The target was a Leptospira protein of the PF09969 family, or possibly one domain of it. Its binding site combined a largely hydrophobic helical surface with neighbouring strands and loops.

Target sequence: MGKKIWTLREAKEVLPTIIEITSEYYEKCSVLAKELRASIYPENVMETKEAEIADLVQSWSGQMLALGLDVKGLWLVDFDHGKGYYCWTWGEDDVMYEHGYNDGFRSRKLIEKPSEDSDDGNQ

Starting nanobody: QVQLQESGGGLVQAGGSLRLSCAASGSLNIFMSVGWYRQAPGKQREFVAISYGESPDYAGSVKGRFTISRDNAKNTVYLQMNSLEPEDTAVYYCNVDSILGDYWGQGTQVTVSA

The predicted pose of the binder on its target:
């Protein structure tokens, strides 16, 4: 069965859920990263904490995939809209950017006003 | 902690090819941004290529000629450089950006003679 194709409206409607989930993982990872940067543990304990971060990131990625998103990097997801991707990363409060299938995050552009062919409409 | 060591640089004539390798001391995964940058004498370090998971981006001057890839099982990042030009002469640096920090290698010299 084919992969989910997103409208801009659908992407904007699910974004609060994406933000909530990502916020929880971001905070947990930030605490662990701060502990590791403080270098207060033996090497074997530090390796265990690094593995904990990897497990958290894997779990976050699994939840994004379950929502029908493409995970393109840490805290970065794409919404396949059939002609390219809408693009969101942690810290952005709206779905504002898009890029082509052969482009990446660095080449993304601000979403232009929807055409009359779009059903997602600018509500 | 991630330590990075580049290899594969050298002297090559214009039109030739080189493959740079970057060995990482720690595990690499798709959630780490991996990239290549370069610095020619007297110039600022400039972006060459970056991979966000599976979606690479390239500087315009190298697009179509250079290919970034990685093998996470081998903890290695690659830069295949084809159709080399004298203007590609620089020290090439491997970069890994992760939640724990931004890591750089020591660089490998690439010299392209006319």
């Amino acid at each position: 069965m084919g992969k989910k194709i997103w409208t801009l409206r659908e992407a904007k409607e699910v974004l609060p859920t994406i933000i909530e989930i990502t916020s929880e993982y971001y905070e947990k990872c930030s605490v662990l990263a701060k502990e590791l940067r403080a270098s207060i543990y033996p090497e074997n304990v530090m390796e265990t904490k690094e593995a904990e971060i990897a497990d958290l990131v894997q779990s976050w990625s699994g939840q994004m995939l379950a929502l029908g998103l493409d995970v393109k990097g840490l805290w970065l997801v794409d919404f396949d809209h059939g002609k390219g991707y809408y693009c969101w990363t942690w810290g952005e409060d709206d779905v504002m950017y898009e890029h082509g299938y052969n482009d990446g995050f660095r080449s993304r552009k601000l979403i232009e006003k929807p055409s009359e062919d779009s059903d997602d409409g600018n509500q | 902690q991630v330590q990075l060591q580049e290899s594969g640089g050298g002297l090559v004539q214009a039109g030739g090819s080189l493959r740079l390798s970057c060995a990482a001391s720690g595990s690499l995964n798709i959630f780490m941004s991996v990239g290549w940058y370069r610095q020619a004498p007297g110039k600022q370090r400039e972006f060459v290529a970056i991979s966000y998971g599976e979606s690479p981006d390239y500087a315009g001057s190298v697009k179509g000629r250079f290919t970034i890839s990685r093998d996470n099982a081998k903890n290695t990042v690659y830069l295949q450089m084809n159709s080399l030009e004298p203007e590609d002469t620089a020290v090439y640096y491997c970069n890994v950006d992760s939640i724990l920090g931004d890591y750089w290698g020591q660089g490998t010299q690439v010299t392209v003679s006319a």

Residues are numbered sequentially along each chain, not by an antibody scheme. All structures and binding effects described here are model predictions, not experimental findings. Each round mutated the reference, meaning the best nanobody up to that point.

## Round 1: Positions 53, 55 and 100

Gly53→Ala and Ser55→Gly in CDR2 were combined with Leu100→Phe in CDR3. Gly53 had formed a backbone hydrogen bond with target Lys72, which Ser55 grazed, while Leu100 lay against target Ala33, Leu36 and Glu50. The variant ranked lower and was discarded. Without a reliable pose, the loss could not be traced to any one mutation.

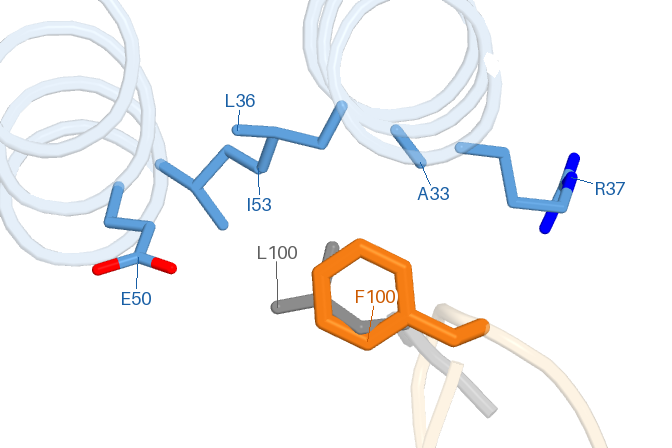
Leu100→Phe near target Ala33, Leu36 and Glu50, with the old side chain gray, the new one orange and target residues blue. Each close-up shows one of several predicted models, with close polar atoms joined by dashes; some don't hold up in repeat predictions, and the text doesn't count them.

## Round 2: Positions 31, 52 and 99

Phe31→Tyr, Tyr52→Ala and Ile99→Phe altered all three CDRs. Phe31 had contacted target Val57, Ser61, Val71 and Leu74; Tyr52, target Phe105; and Ile99, target Cys29, Ile53 and Leu74. The combination was predicted to be harmful and was dropped. Its placement was uncertain, although reshaping three packing residues at once may have spoiled the fit.

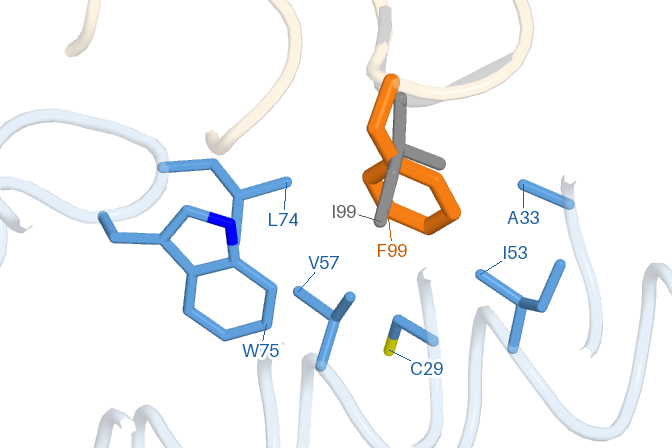
Ile99→Phe near target Cys29, Ile53 and Leu74.

## Round 3: Position 99

Ile99→Val removed one carbon from the CDR3 side chain resting on target Cys29, Ile53 and Leu74. The mutation was predicted to be harmless but brought no gain, so it was not kept. Valine preserves the branched, nonpolar character, which may explain the tolerance, though its contacts could not be established.

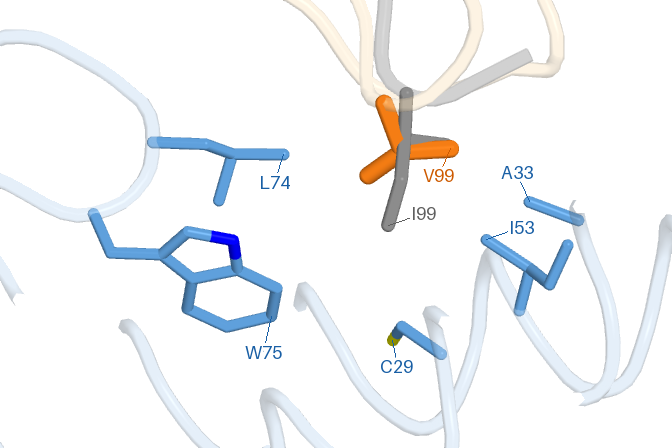
Ile99→Val near target Cys29, Ile53 and Leu74.

## Round 4: Positions 31, 99 and 100

Ile99→Val was joined by Phe31→Leu and Leu100→Gln. The original residues had covered target Val57 and Leu74 (Phe31), Cys29 and Ile53 (Ile99), and Ala33 and Leu36 (Leu100), among others. This variant underperformed in silico and was set aside. No dependable pose emerged, but since valine alone had been tolerated, the other mutations were the likelier cause.

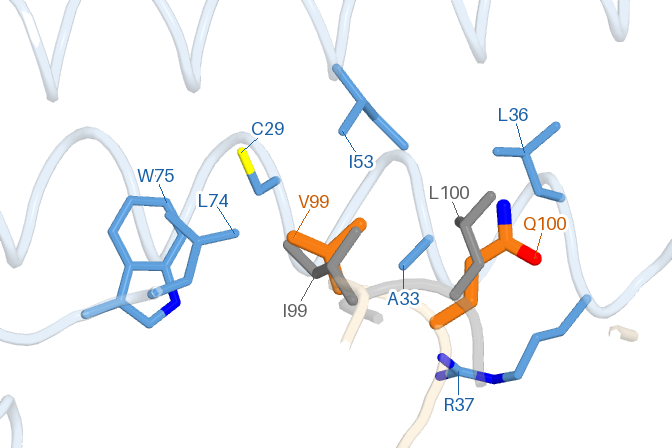
Ile99→Val and Leu100→Gln near target Ala33, Leu36, Ile53 and Leu74.

## Round 5: Positions 27, 29 and 32

Ser27→Asn, Asn29→Val and Met32→Lys replaced three CDR1 residues that had no consistent contact with the target. The variant ranked higher and became the reference. Asn27 now brushed target Glu50 and Ala54, Val29 packed against Ala54, and Lys32 against Leu74, while binder Phe31 left target Val57. Engaging more of CDR1 probably helped, though the individual contributions were not separated.

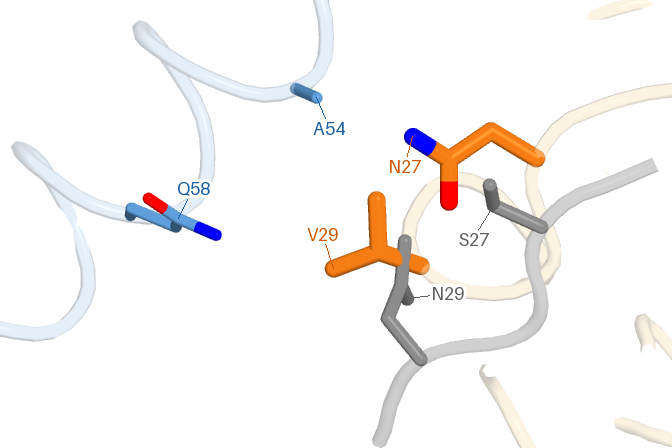
Asn29→Val and Ser27→Asn near target Ala54 and Gln58.

## Round 6: Position 99

Ile99→Gln changed a residue that now contacted target Cys29 and Leu74 and hydrogen-bonded through its backbone to target Arg37. The result was a predicted loss, and isoleucine stayed. The model could not place the variant reliably; a polar amide plausibly suited this hydrophobic patch less well than isoleucine or valine.

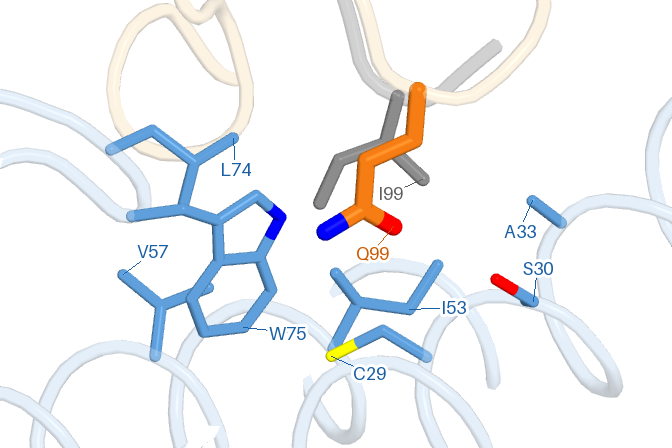
Ile99→Gln, laid onto the reference pose, near target Cys29, Ile53 and Leu74.

## Round 7: Positions 27, 30 and 32

Asn27→His, Ile30→Arg and Lys32→Val were introduced together in CDR1. Asn27 had lightly touched target Glu50 and Ala54, Ile30 had rested on target Ile53 and Ala54, and Lys32 on target Leu74. By the model, the variant was less likely to bind, and it was rejected. A charge facing nonpolar helix residues was one possible cause, but the pose was too uncertain to tell.

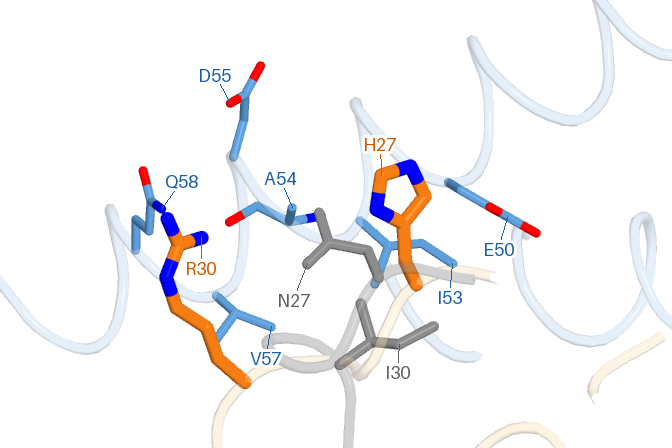
Ile30→Arg and Asn27→His, laid onto the reference pose, near target Glu50, Ile53 and Ala54.

## Round 8: Positions 27, 50 and 52

Asn27→Asp in CDR1 accompanied Ile50→His and Tyr52→Ser in CDR2. Asn27 had skimmed target Glu50 and Ala54, Ile50 had contacted target Arg106, and Tyr52 target Leu76 and Phe105. The variant ranked far lower and was abandoned. No trustworthy pose was obtained, though both charge repulsion with target Glu50 and removal of the tyrosine ring could have contributed.

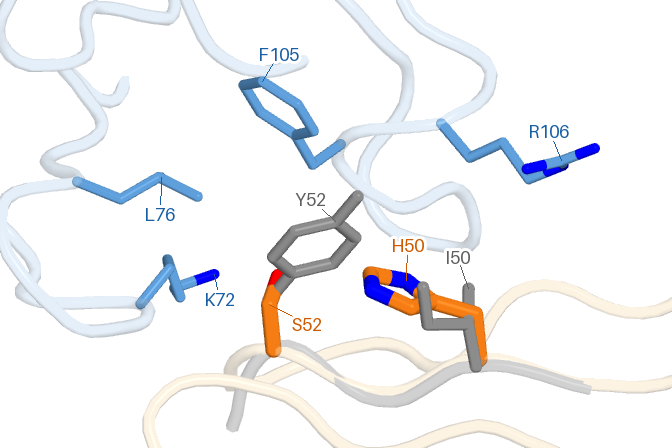
Tyr52→Ser and Ile50→His, laid onto the reference pose, near target Leu76, Phe105 and Arg106.

## Round 9: Position 30

Ile30→Leu moved the branch point of a CDR1 side chain lying on target Ile53 and Ala54. The ranking was essentially unchanged, and the reference stood. Leu30 retained only the Ile53 contact, and binder Ile99 lost its backbone hydrogen bond to target Arg37. Either hydrophobic isomer appeared adequate here.

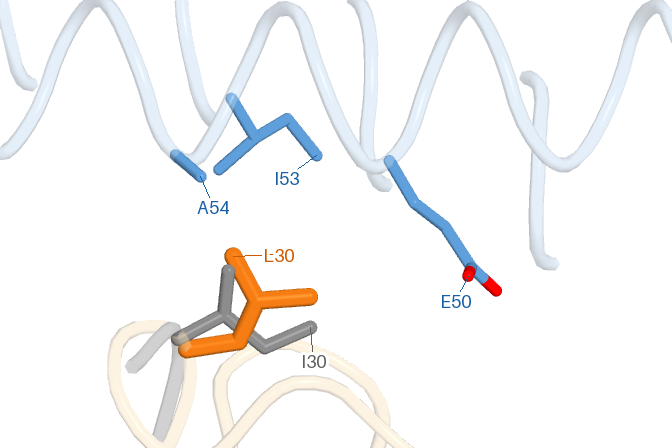
Ile30→Leu near target Glu50, Ile53 and Ala54.

## Round 10: Position 31

Phe31→Ile replaced a CDR1 ring that by now made only glancing contact with target Leu74. It produced a large predicted gain and was carried forward. Ile31 itself had no persistent target contact, but binder Asn27 gained a hydrogen bond to target Glu50, and binder Ile99 regained target Ile53 while losing its bond to Arg37. The benefit was probably indirect, with the smaller side chain letting the loops settle differently.

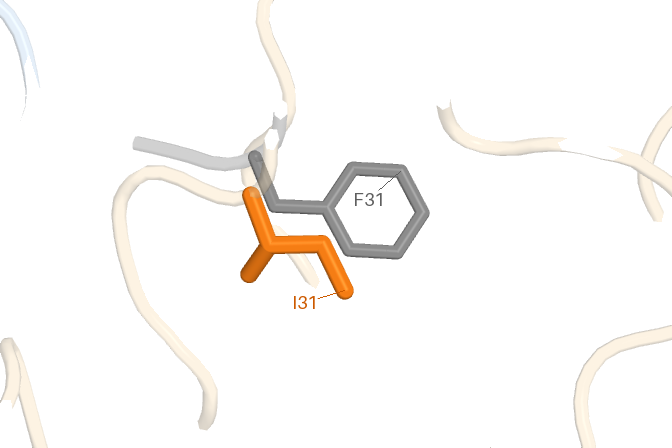
Phe31→Ile, with no target residue close enough to be drawn.

## Round 11: Position 57

Asp57→Trp replaced a CDR2 residue that hydrogen-bonded to the backbone of target Gly104, Phe105 and Arg106 and to Ser107, besides packing on Gly104 and Arg106. The variant underperformed badly in silico and was discarded. Trp57 lay against target Arg106 and Ser107 without those bonds, and binder Phe47 lost contact with Arg106. An indole evidently could not replace a carboxylate as a hydrogen-bond acceptor.

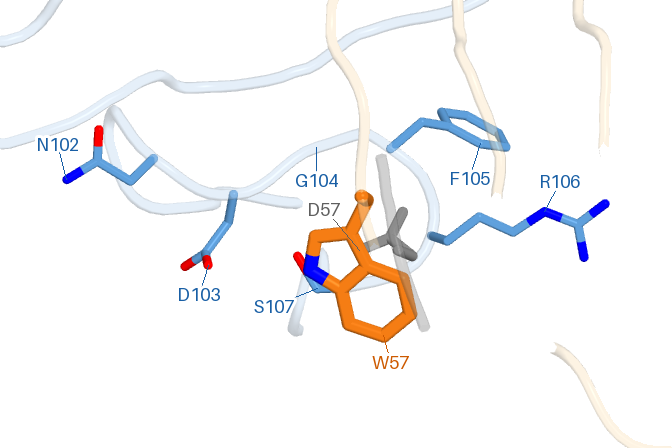
Asp57→Trp near target Gly104, Phe105, Arg106 and Ser107.

## Round 12: Position 32

Lys32→Gly removed the CDR1 side chain that rested on target Leu74. This was predicted to be very harmful, so lysine was retained. Gly32 made no lasting target contact. The loss probably reflected the missing aliphatic stem of lysine, perhaps compounded by a more flexible loop.

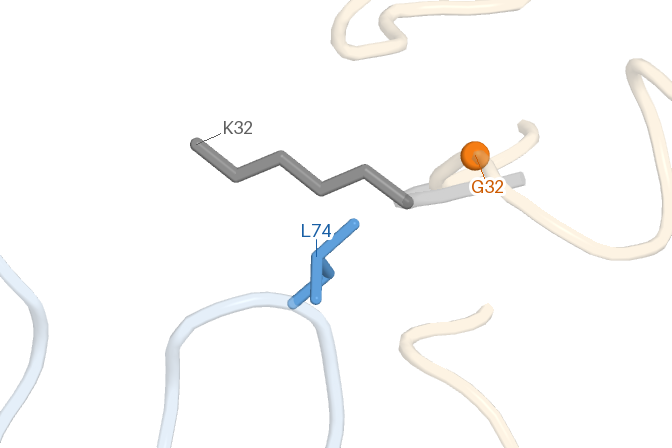
Lys32→Gly near target Leu74.

## Round 13: Position 57

Asp57→Leu put a nonpolar residue of similar size in place of the aspartate bonded to the target's Gly104–Ser107 segment. A large predicted loss followed, and the mutation was dropped. Leu57 had no stable contact with the target. Together with the tryptophan result, this pointed to lost hydrogen bonding rather than bulk alone.

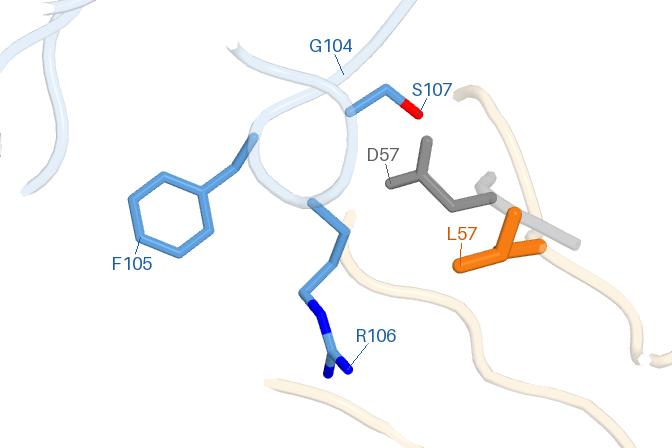
Asp57→Leu near target Gly104, Phe105, Arg106 and Ser107.

## Round 14: Positions 29, 99 and 100

Val29→Ile, Ile99→Met and Leu100→Phe enlarged or lengthened three hydrophobic residues. Val29 had contacted target Glu50 and Ile53; Ile99, target Cys29, Ile53 and Leu74; and Leu100, target Ala33 and Leu36, with a backbone bond to Arg37. The variant ranked much lower and was not kept.

Ile29 added target Leu36, whereas Phe100 exchanged it for packing on Arg37, and Met99 shifted to target Tyr26 and Ser30. Binder Ile30 gained target Ile53, and binder Lys63 formed a salt bridge with target Asp103. These additions may not have offset the disturbed CDR3 packing, although no single mutation could be blamed.

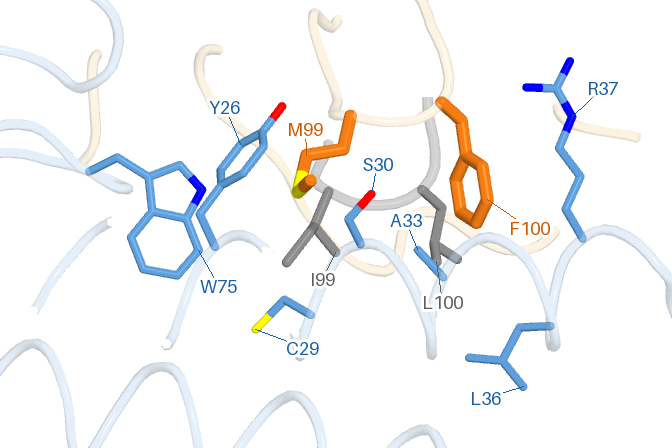
Ile99→Met and Leu100→Phe near target Tyr26, Ser30, Ala33 and Arg37.

## Round 15: Position 30

Ile30→Arg was tested alone, at a CDR1 position now contacting target Val57 and Leu74. The model judged the variant less likely to bind, and isoleucine remained. Arg30 kept only Val57, and binder Ile99 lost target Ile53. Given the earlier tolerance of leucine, this surface seemed to prefer a compact nonpolar residue to a long charged one.

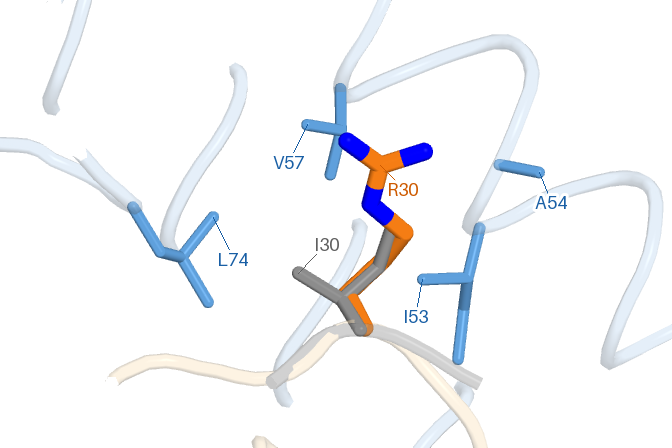
Ile30→Arg near target Ile53, Val57 and Leu74.

## Round 16: Positions 27, 57 and 99

Asn27→Ser, Asp57→His and Ile99→Thr spanned the three CDRs. Asn27 had hydrogen-bonded to target Glu50 and Asp57 to target Gly104–Ser107, while Ile99 lay on target Cys29, Ile53 and Leu74. The set was predicted to be strongly harmful and was rejected. Its pose was unresolved, but the result agreed with the earlier losses on replacing Asp57 or making position 99 polar.

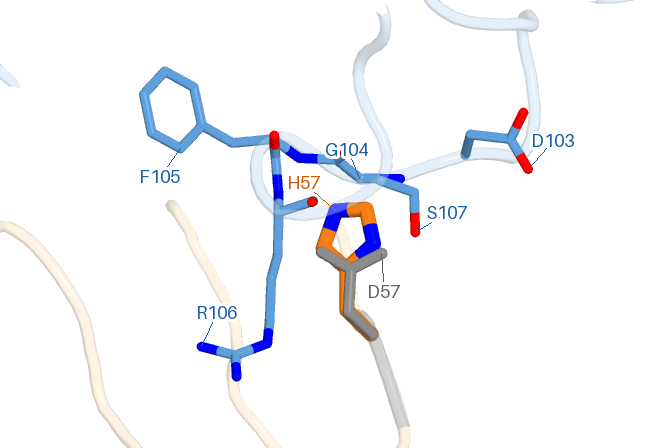
Asp57→His, laid onto the reference pose, near target Gly104, Phe105, Arg106 and Ser107.

## Round 17: Position 50

Ile50→Phe introduced a ring at a CDR2 position that had contacted target Arg106. The variant outperformed the reference by a wide margin in silico and replaced it. Phe50 packed against both Phe105 and Arg106 of the target. Binder Tyr52 gained hydrogen bonds to target Thr89 and the Leu74 backbone, and binder Ser55 to the target Asn102 backbone, while binder Asp57 lost its bond to target Gly104. The ring probably complemented the neighbouring aromatic and guanidinium groups and helped seat CDR2.

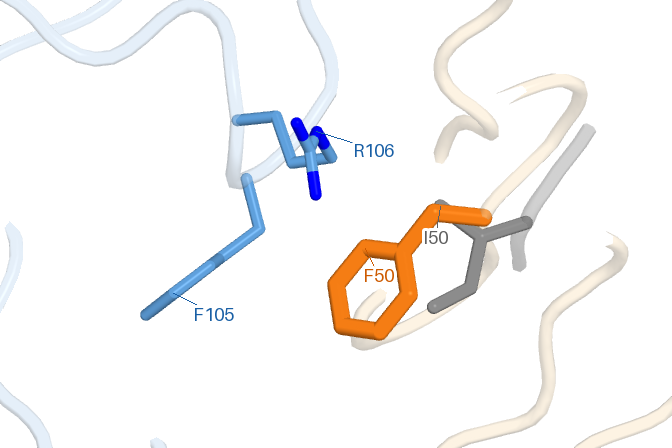
Ile50→Phe near target Phe105 and Arg106.

## Round 18: Position 52

Tyr52→Leu replaced the CDR2 residue that packed on target Leu76 and Phe105 and hydrogen-bonded to Thr89 and the Leu74 backbone. It ranked lower and was not adopted. Leu52 preserved the packing but neither bond, while binder Ser55 gained contact with target Asp103. The tyrosine hydroxyl therefore seemed to supply something that hydrophobic contact alone could not.

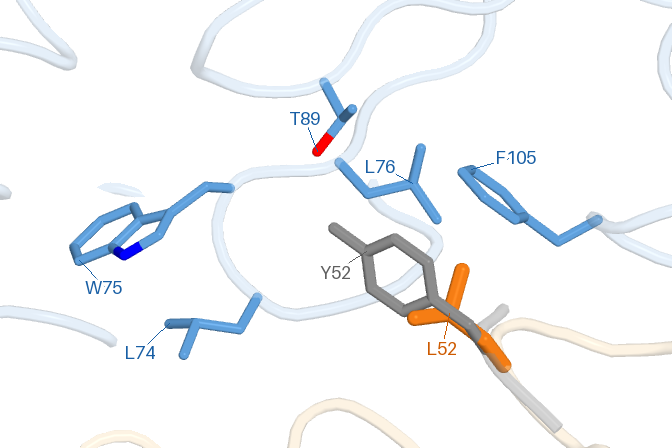
Tyr52→Leu near target Leu74, Leu76, Thr89 and Phe105.

## Round 19: Positions 27, 29 and 32

Asn27→Val, Val29→His and Lys32→Trp were combined in CDR1. Asn27 had hydrogen-bonded to target Glu50, Val29 had contacted target Glu50 and Ile53, and Lys32 target Leu74. The outcome was a large predicted loss, leaving the reference in place. With no credible pose, the removed amide and the two bulky rings all remained possible causes.

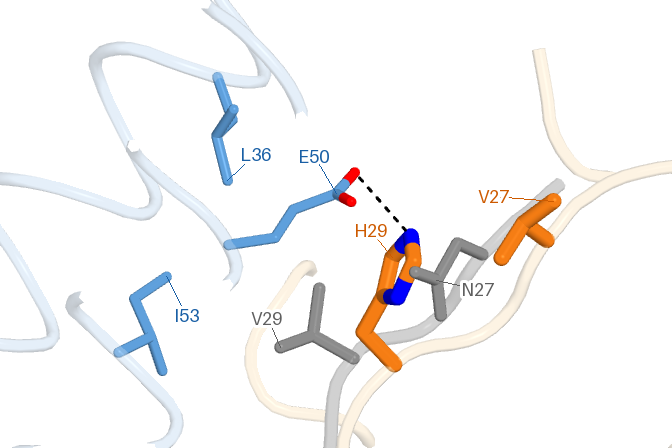
Val29→His and Asn27→Val near target Leu36, Glu50 and Ile53.

## The best design and what the predictions favored

The best design came from round 17 and carried Ser27→Asn, Asn29→Val, Phe31→Ile, Met32→Lys and Ile50→Phe. It ranked far above the starting nanobody, and its interface was predicted with confidence.

Final sequence: QVQLQESGGGLVQAGGSLRLSCAASGNLVIIKSVGWYRQAPGKQREFVAFSYGESPDYAGSVKGRFTISRDNAKNTVYLQMNSLEPEDTAVYYCNVDSILGDYWGQGTQVTVSA

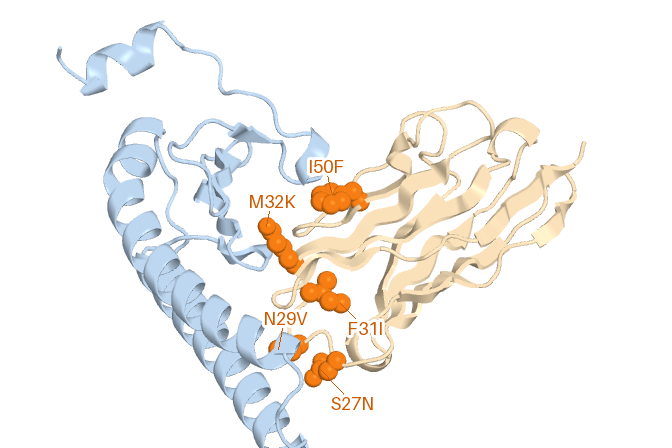
The final complex, with the target pale blue, the binder pale orange and side chains that differ from the start as orange spheres.

Around target Phe105 and Arg106, the predictions favored aromatic packing combined with hydrogen bonds: binder Phe50 against both residues, Tyr52 reaching target Thr89 and the Leu74 backbone, and Asp57 bonding to target Phe105–Ser107. Binder Phe47 on target Arg106, Ser55 bonded to target Asn102, and a salt bridge from binder Glu54 to target Lys72 completed this side, though none was tested alone.

On the helices and target Leu74, the predictions favored medium-sized aliphatic residues: binder Val29, Ile30 and Leu100, with isoleucine or valine at 99. They also favored isoleucine over phenylalanine at 31, Lys32 against target Leu74 and, less certainly, Asn27 bonded to target Glu50. The changes to avoid, according to the model, were replacing Asp57, giving up the Tyr52 hydrogen bonds, removing the side chain at 32, and placing charged or polar residues at 30 or 99.